Interviewer: This site offers an exposed strand edge, with backbone groups that need hydrogen-bond partners, beside helices where hydrophobic side chains lie among charged ones. How does one small protein satisfy both? The target is a putative nickel-responsive regulator from Burkholderiaceae.

Its sequence is: MRAMLWWCQDAIPAKRIGDMQRITITIDDFLLATLDDTMKRRAYSSRSEALRDILRAHRSKELLADAHAQCVGTLTIVFEHGVRELAQRLSDAYHEQHALIVSSSRIYLDHDNCLEALVLRGEVDTIQQFAWSLASQRGVRNSNLHLMPLMKESAPPHEHLHV

The starting 75-residue minibinder is: SVPVDLYFTREELRELFDDLIGQLSIVGYDPDRIADYQRRYGQAVADGDDAASEQTAEEAANTAIPLLAEHQRRN

Computed backbone of the complex, before any changes:
């Protein structure tokens, strides 16, 4: 895939070259290596697409460094449902932080373990503290939190959320 | 450092330009210079002047990219 994507970009037909715009950037060896590494990991990336992805990832990381930035996230926890009062303590925590929770699902994995998947929205710090408070409960075996920043710009109703 | 040629459709170049402006804004680059890039790019597009939009995006990219590493060193 990578070789085919490189070939397609390098071999752009003359007719399509008239429709393409070209810019020249000066980059150091580190960024060049990063672009090429990104292309290896993406099935259809070109250097142009790789640069956009690097800029977007960097912007996302910078936005999430603000403890007050709005974000969405997913939290997965695995817990032993037979631990005394754990299910009740989790329910109480969800109730206390109901404004953060967009949705939740509980899956019974086996006789002893449940998976809880939460979709969250709120400030970075608030979501991180909530996730940590659940992960620190006795009987929670594993947890994973993934965050994506929200753009400040309001979208019309029914549009896709851009991140 | 090495010069690299990148190819874009008009829509892709506009998206890159918007990403570059967003990055300059996040790192606190001079807002008057950011506004100048935006004005020049918008005028070039309105005029159908591909050379001018390319030059403006190229200047913004060569400004923004070196600043990314410097900004990441800050707290």
């Amino acid at each position: 895939m990578r070789a085919m994507l490189w070939w397609c970009q390098d071999a752009i037909p003359a007719k399509r070259i008239g429709d393409m715009q070209r810019i020249t950037i000066t980059i150091d060896d580190f960024l060049l290596a990063t672009l090429d590494d990104t292309m290896k990991r993406r099935a259809y990336s070109s250097r142009s697409e790789a640069l956009r992805d690097i800029l977007r990832a960097h912007r996302s990381k910078e936005l999430l460094a603000d403890a007050h930035a709005q974000c969405v996230g997913t939290l997965t926890i695995v817990f032993e449902h037979g631990v005394r009062e754990l299910a009740q303590r989790l329910s109480d925590a969800y109730h206390e932080q109901h404004a953060l929770i967009v949705s939740s699902s509980r899956i019974y994995l086996d006789h002893d373990n449940c998976l809880e998947a939460l979709v969250l929205r709120g400030e970075v710090d608030t979501i991180q503290q909530f996730a940590w408070s659940l992960a620190s409960q006795r009987g929670v075996r594993n947890s994973n939190l993934h965050l994506m920043p929200l753009m400040k710009e309001s979208a019309p109703p029914h549009e896709h959320l851009h991140v | 450092s090495v010069p690299v040629d990148l190819y874009f459709t008009r829509e892709e170049l506009r998206e890159l330009f918007d990403d570059l402006i967003g990055q300059l804004s996040i790192v606190g680059y001079d807002p008057d210079r950011i506004a100048d890039y935006q004005r020049r790019y918008g005028q070039a597009v309105a005029d159908g002047d591909d050379a001018a939009s390319e030059q403006t995006a190229e200047e913004a990219a060569n400004t923004a990219i070196p600043l990314l590493a410097e900004h990441q060193r800050r707290n």

Designer: Every structure and outcome here is a prediction, with no measured affinity behind it. The binder's strand pairs with the target's strand from Gln21 to Ile27. Its first helix lies against the target's helical surface around Arg52, Leu55 and Arg56, while its third helix runs from the target's strand across to His58.

Interviewer: What does L20V do in the first helix?

Designer: It ranks about level with the starting design, which remains the current lead. The binder's Leu20 rests against the target's Leu55, and the shorter valine hardly reaches it. That contact alone seems to count for little.

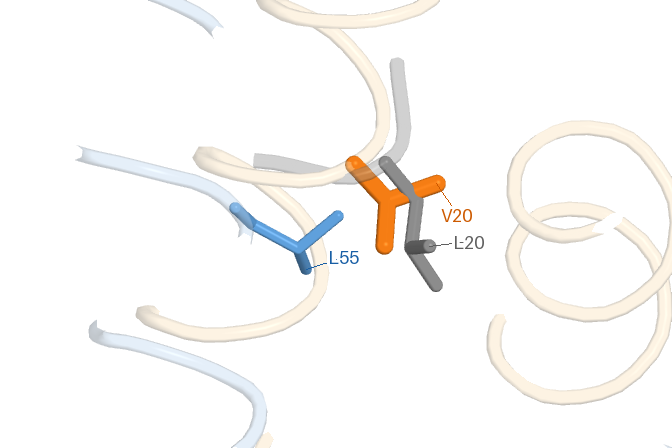
L20V beside the target's Leu55, with the old side chain in gray, the new one in orange and target residues in blue. Only one of the repeated predictions is pictured each time, with dashes for its possible hydrogen bonds; a bond that most other predictions lack is treated as absent in the text.

Interviewer: And V4A, in the binder's strand?

Designer: The mutant scores about the same. Alanine keeps valine's backbone hydrogen bond with the target's Ile25 and still touches its Ile27. Strand pairing uses main-chain atoms, which may be why a smaller side chain suffices.

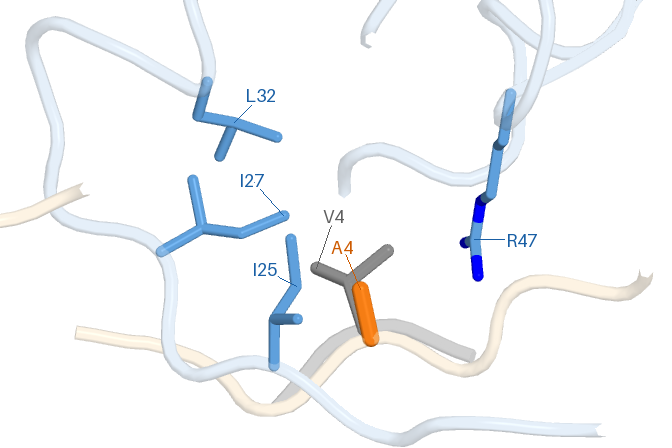
V4A with the target's Ile25, Ile27, Leu32 and Arg47.

Interviewer: How about its neighbour, with P3Y?

Designer: The ranking hardly moves. Proline only grazes the target's strand, whereas tyrosine lies against the target's Thr24. Laying a ring on that small polar residue brings no evident advantage, so Pro3 stays.

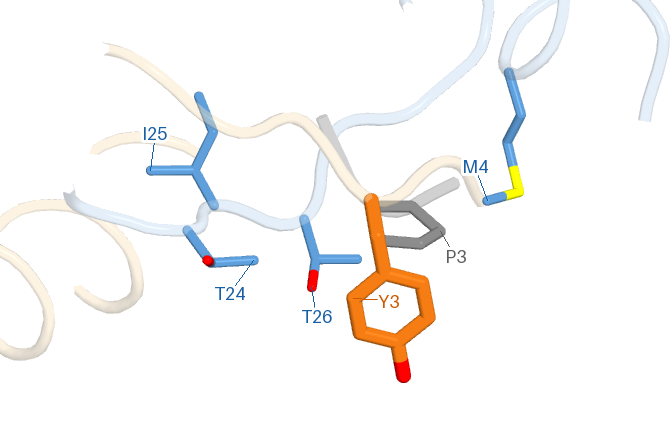
P3Y with the target's Thr24, Ile25 and Thr26.

Interviewer: E54K reverses a charge in the third helix. What follows?

Designer: Predicted binding is essentially unchanged. The binder's Glu54 sits against the target's Gln21 and Arg22 and hydrogen-bonds to the Arg22 backbone. Lysine scarcely engages that stretch, and the binder's Asp50 also loses its backbone hydrogen bond to Gln21. The contacts don't explain why these losses are tolerated.

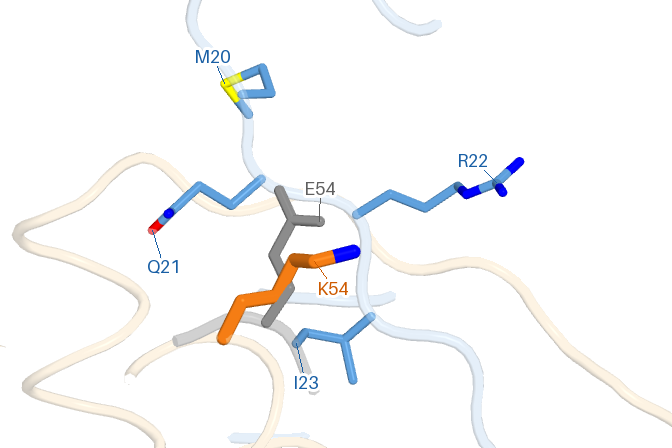
E54K with the target's Gln21, Arg22 and Ile23.

Interviewer: What about I26V/E58I, in the first and third helices?

Designer: The pair ranks alongside the current lead. Valine reaches the same target residues as isoleucine: Arg59, Glu62 and Leu63. At binder position 58, isoleucine keeps contact with the target's Ile23, but its hydrocarbon side chain cannot replace glutamate's hydrogen bond to the Thr24 backbone. Packing elsewhere is both gained and lost, perhaps evening out.

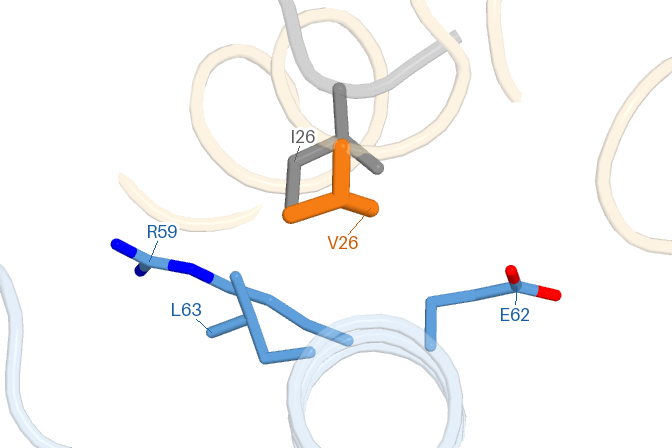
I26V with the target's Arg59, Glu62 and Leu63.

Interviewer: And R10Y/E58R, in those same helices?

Designer: It scores neither clearly above nor below the current lead. Tyr10 keeps arginine's contact with the target's Gln21 and adds the target's Asp19. Arg58 still touches the target's Thr24, but gives up the backbone hydrogen bond there and the contact with Ile23. Neither mutation is carried forward.

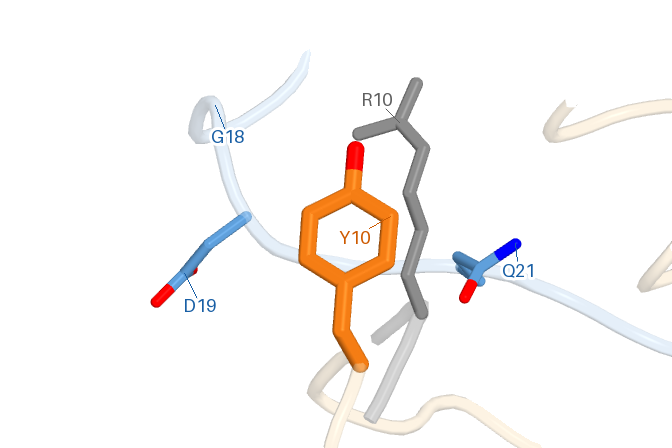
R10Y with the target's Gly18, Asp19 and Gln21.

Interviewer: What happens with S1D, at the binder's amino terminus?

Designer: It is predicted to bind about as well. Serine brushes the end of the target's strand, and aspartate settles against the target's Thr26. A chain end is often mobile, so a contact there may be worth little.

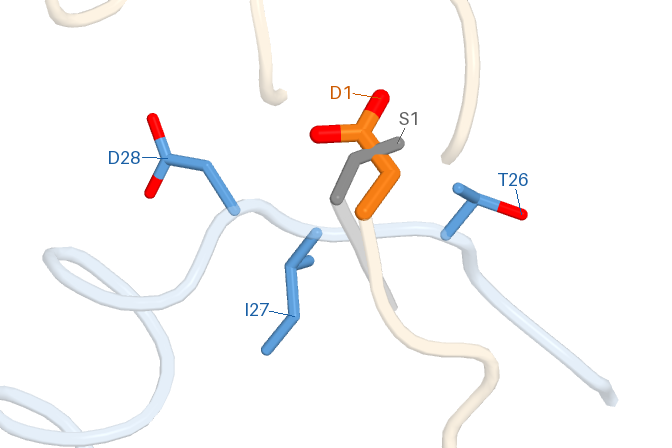
S1D with the target's Thr26, Ile27 and Asp28.

Interviewer: Back in the third helix, how does E54H fare?

Designer: It ties with the starting design, still the current lead. Histidine preserves the hydrogen bond to the target's Arg22 backbone, and its packing shifts from Gln21 toward Ile23. Since lysine drops that bond with a similar outcome, the bond appears dispensable.

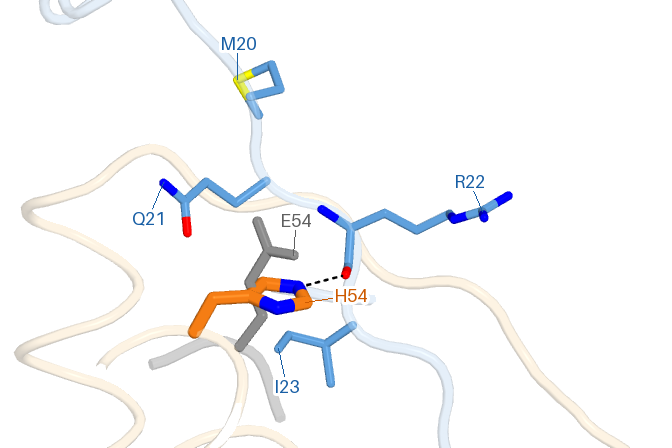
E54H with the target's Gln21, Arg22 and Ile23.

Interviewer: Further along that helix, what does A61E do?

Designer: This mutant ranks far worse and is set aside. The binder's Ala61 sits just within reach of the target's Ile23 and Ile25. With glutamate, no reliable bound arrangement emerges, so there are no new contacts to read. A plausible inference is that a larger, charged group cannot fit beside those hydrophobic side chains without crowding them or losing its water.

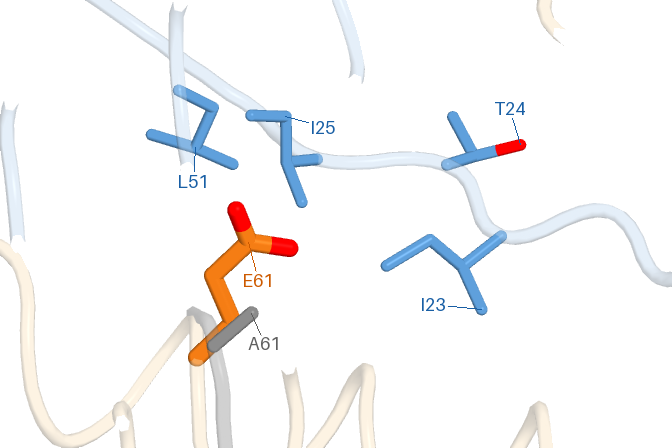
A61E laid onto the earlier design's pose, with the target's Ile23, Thr24, Ile25 and Leu51.

Interviewer: What about F8L, at the end of the binder's strand?

Designer: It is predicted to bind better and becomes the current lead. Leucine keeps phenylalanine's backbone hydrogen bond with the target's Gln21 and its packing against Ile23 and Ser48. Nearby, the binder's Leu6 now meets those same Ile23 and Ser48 side chains, and its Val4 reaches the target's Arg47. The smaller, more flexible side chain may let the strand seat more closely. That apparently outweighs losing the binder's Thr9 contact with the target's Met20 and its Glu58 hydrogen bond to the target's Thr24.

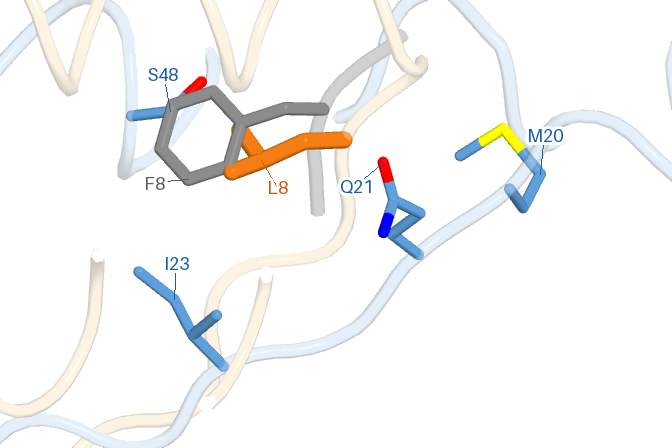
F8L with the target's Met20, Gln21, Ile23 and Ser48.

Interviewer: With Leu8 in place, how does L20I/E58L compare?

Designer: The two designs rank about equally, so the current lead stands. Like valine earlier, isoleucine at binder position 20 largely withdraws from the target's Leu55. Leu58 exchanges glutamate's contacts with the target's Ile23 and Thr24 for Ile25. Position 58 thus accepts quite varied chemistry, though each replacement comes paired with another mutation.

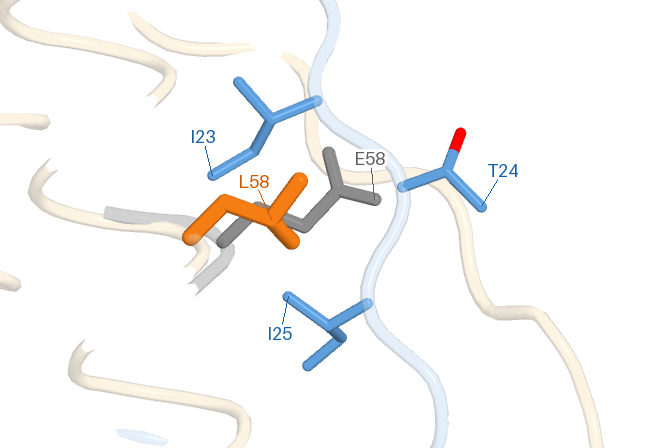
E58L with the target's Ile23, Thr24 and Ile25.

Interviewer: And L13I/L16F, both in the first helix?

Designer: That mutant scores below the current lead, and both leucines stay. Ile13 keeps the target's Gln21 but loses its Ile23, while Phe16 reaches Ile23 in addition to Leu51 and Arg52. Elsewhere, the binder's Arg10 contact and Asp50 hydrogen bond with Gln21 disappear, and its Leu20 leaves the target's Leu55. Altered branching and a bulky ring may disturb how the helix sits, but neither mutation can be blamed alone.

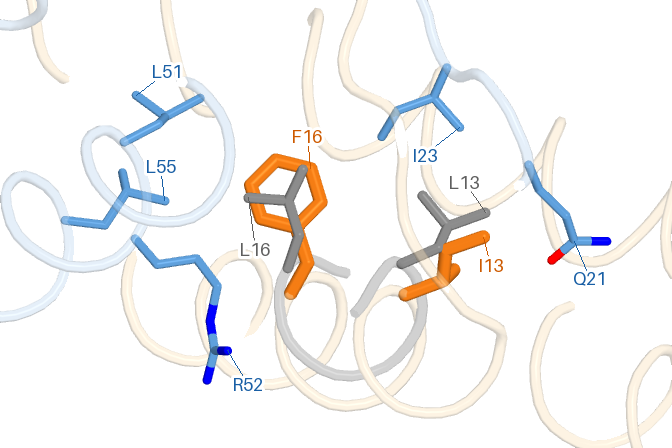
L13I/L16F with the target's Gln21, Ile23, Leu51, Arg52 and Leu55.

Interviewer: What does S1D do on the Leu8 background?

Designer: It leaves the ranking about where it is. Aspartate again turns serine's glancing approach into contact with the target's Thr26. That brings no apparent benefit on either background, and Ser1 remains.

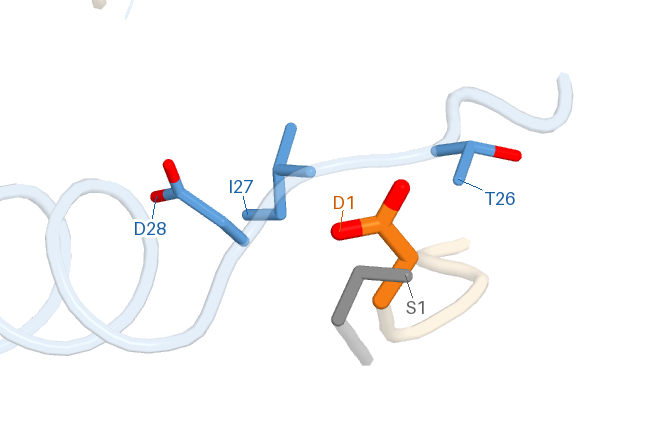
S1D beside the target's Thr26, Ile27 and Asp28.

Interviewer: How about A69E, late in the third helix?

Designer: It ranks higher and joins F8L in the current lead. Alanine barely reaches the target's Asp28. Glutamate extends along the target's Ile27, Asp28 and Leu31 and hydrogen-bonds to the Asp28 backbone, while the binder's Glu58 regains its bond to the target's Thr24. The new carboxylate does lie near the negative charge of Asp28, but the added packing and hydrogen bonding presumably outweigh that repulsion.

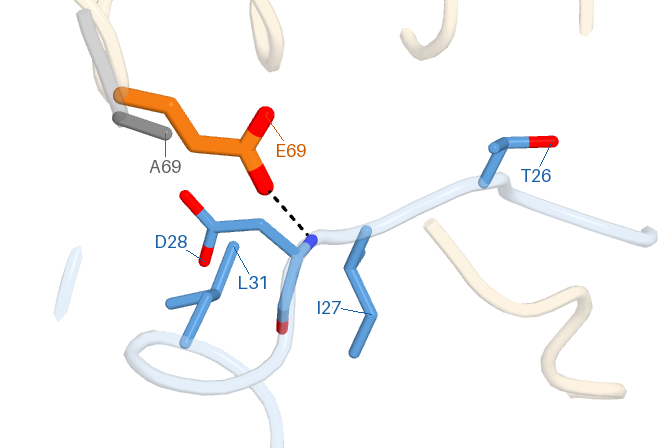
A69E with the target's Thr26, Ile27, Asp28 and Leu31.

Interviewer: P3E/H71S changes the strand and the third helix. What is the result?

Designer: Predicted binding stays about level, and neither is kept. Glu3 leans on the target's Thr24, as tyrosine does at that position. The binder's His71 hydrogen-bonds to the target's His58 and Glu62, whereas the shorter serine holds only His58. The link to Glu62 seems expendable in this combination.

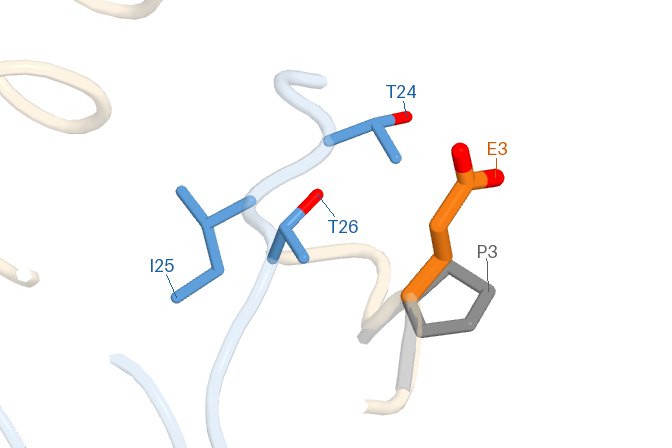
P3E with the target's Thr24, Ile25 and Thr26.

Interviewer: What comes of Q23F/I26A, in the first helix?

Designer: This mutant is predicted to bind more tightly and takes over as the current lead. Phe23 gives up glutamine's hydrogen bond to the target's His58 but still lies against Leu55 and His58, a surface that may suit an aromatic ring. Ala26, though small, retains contact with the target's Arg59, Glu62 and Leu63. The binder's Leu68 also gains the target's Leu31 and Ile54, and its Asn62 gains a hydrogen bond to the target's Thr24 backbone. The helices may be fitting more snugly, but the credit belongs to the pair, since neither mutation appears alone.

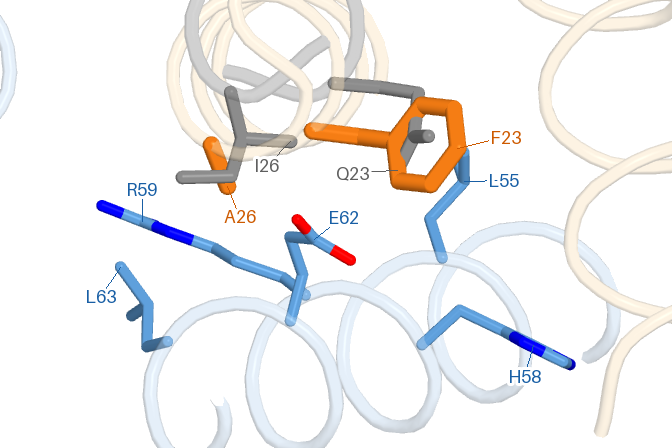
Q23F/I26A with the target's Leu55, His58, Arg59, Glu62 and Leu63.

Interviewer: And H71L, near the end of the third helix?

Designer: It scores on a par with the current lead, which keeps His71. Leucine cannot make histidine's hydrogen bonds to the target's His58 and Glu62, though it rests against Glu62. The binder's Val27 also replaces its Ala26 in touching that glutamate. The lost bonds may be worth little because water competes for such polar groups.

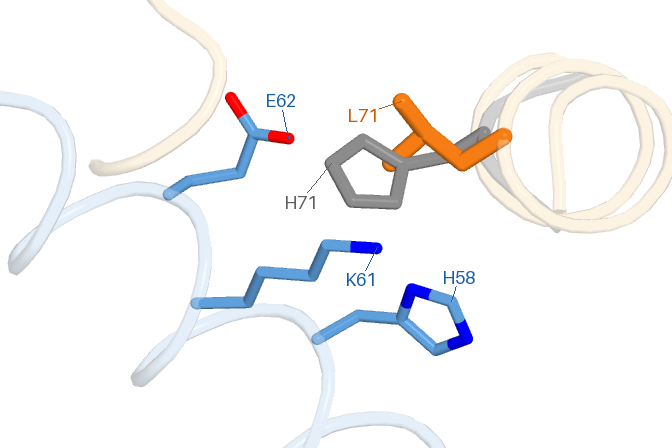
H71L with the target's His58, Lys61 and Glu62.

Interviewer: What does V2R do at the start of the strand?

Designer: There is no appreciable change in rank, so Val2 stays. Arginine makes the same backbone hydrogen bond with the target's Ile27 as valine. This position appears to contribute through its main chain.

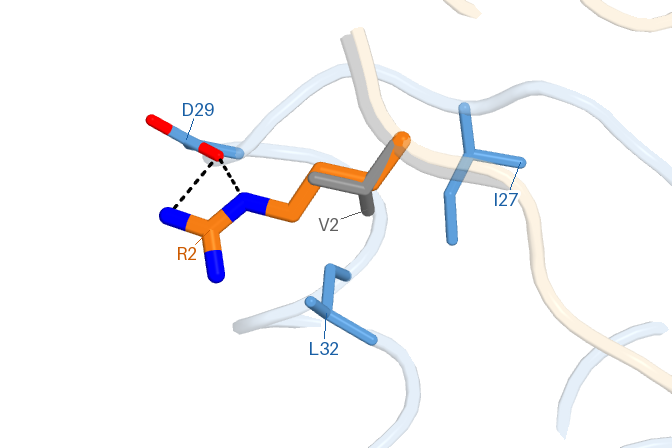
V2R with the target's Ile27, Asp29 and Leu32.

Interviewer: Which design ranks best overall?

Designer: The one carrying F8L/Q23F/I26A/A69E. It ranks far better than the start, and its interface is predicted with confidence.

Its sequence is: SVPVDLYLTREELRELFDDLIGFLSAVGYDPDRIADYQRRYGQAVADGDDAASEQTAEEAANTAIPLLEEHQRRN

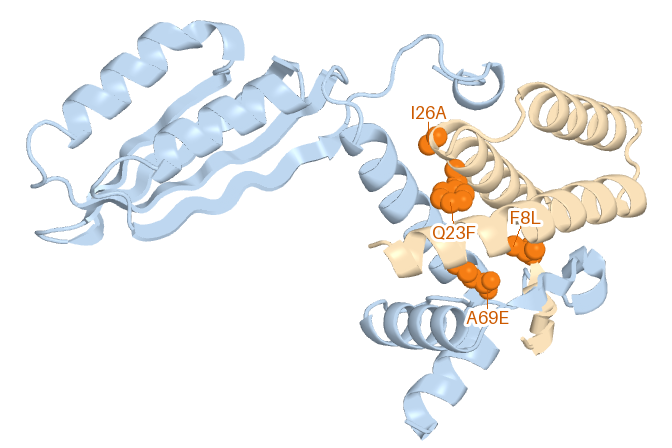
The whole final complex, with the target in pale blue, the binder in pale orange and the side chains that differ from the start as orange spheres.

Interviewer: So what does this target want from a binder?

Designer: The predictions favor a strand whose backbone pairs, through binder positions 2, 4, 6 and 8, with the target's Ile27, Ile25, Ile23 and Gln21. Leucine is preferred over phenylalanine at position 8. Around that strand, the binder's Leu6, Leu13, Leu16, Ile65 and Leu68 cover hydrophobic surface. Its Glu15 and Asp19 form salt bridges with the target's Arg52 and Arg56, although no mutant tests them.

They also favor an aromatic residue at binder position 23, against the target's Leu55 and His58, together with a small one at 26. At binder position 69, they favor glutamate, long enough to reach the target's Asp28 backbone and Leu31. Binder positions 1 to 4, 10, 20, 54, 58 and 71 tolerate the replacements tried without clear gain, so a contact made or lost need not change the ranking.

The predictions argue against combining isoleucine at binder position 13 with phenylalanine at 16, and most strongly against glutamate at 61. There, facing the target's Ile23 and Ile25, a small, uncharged side chain looks the safest choice.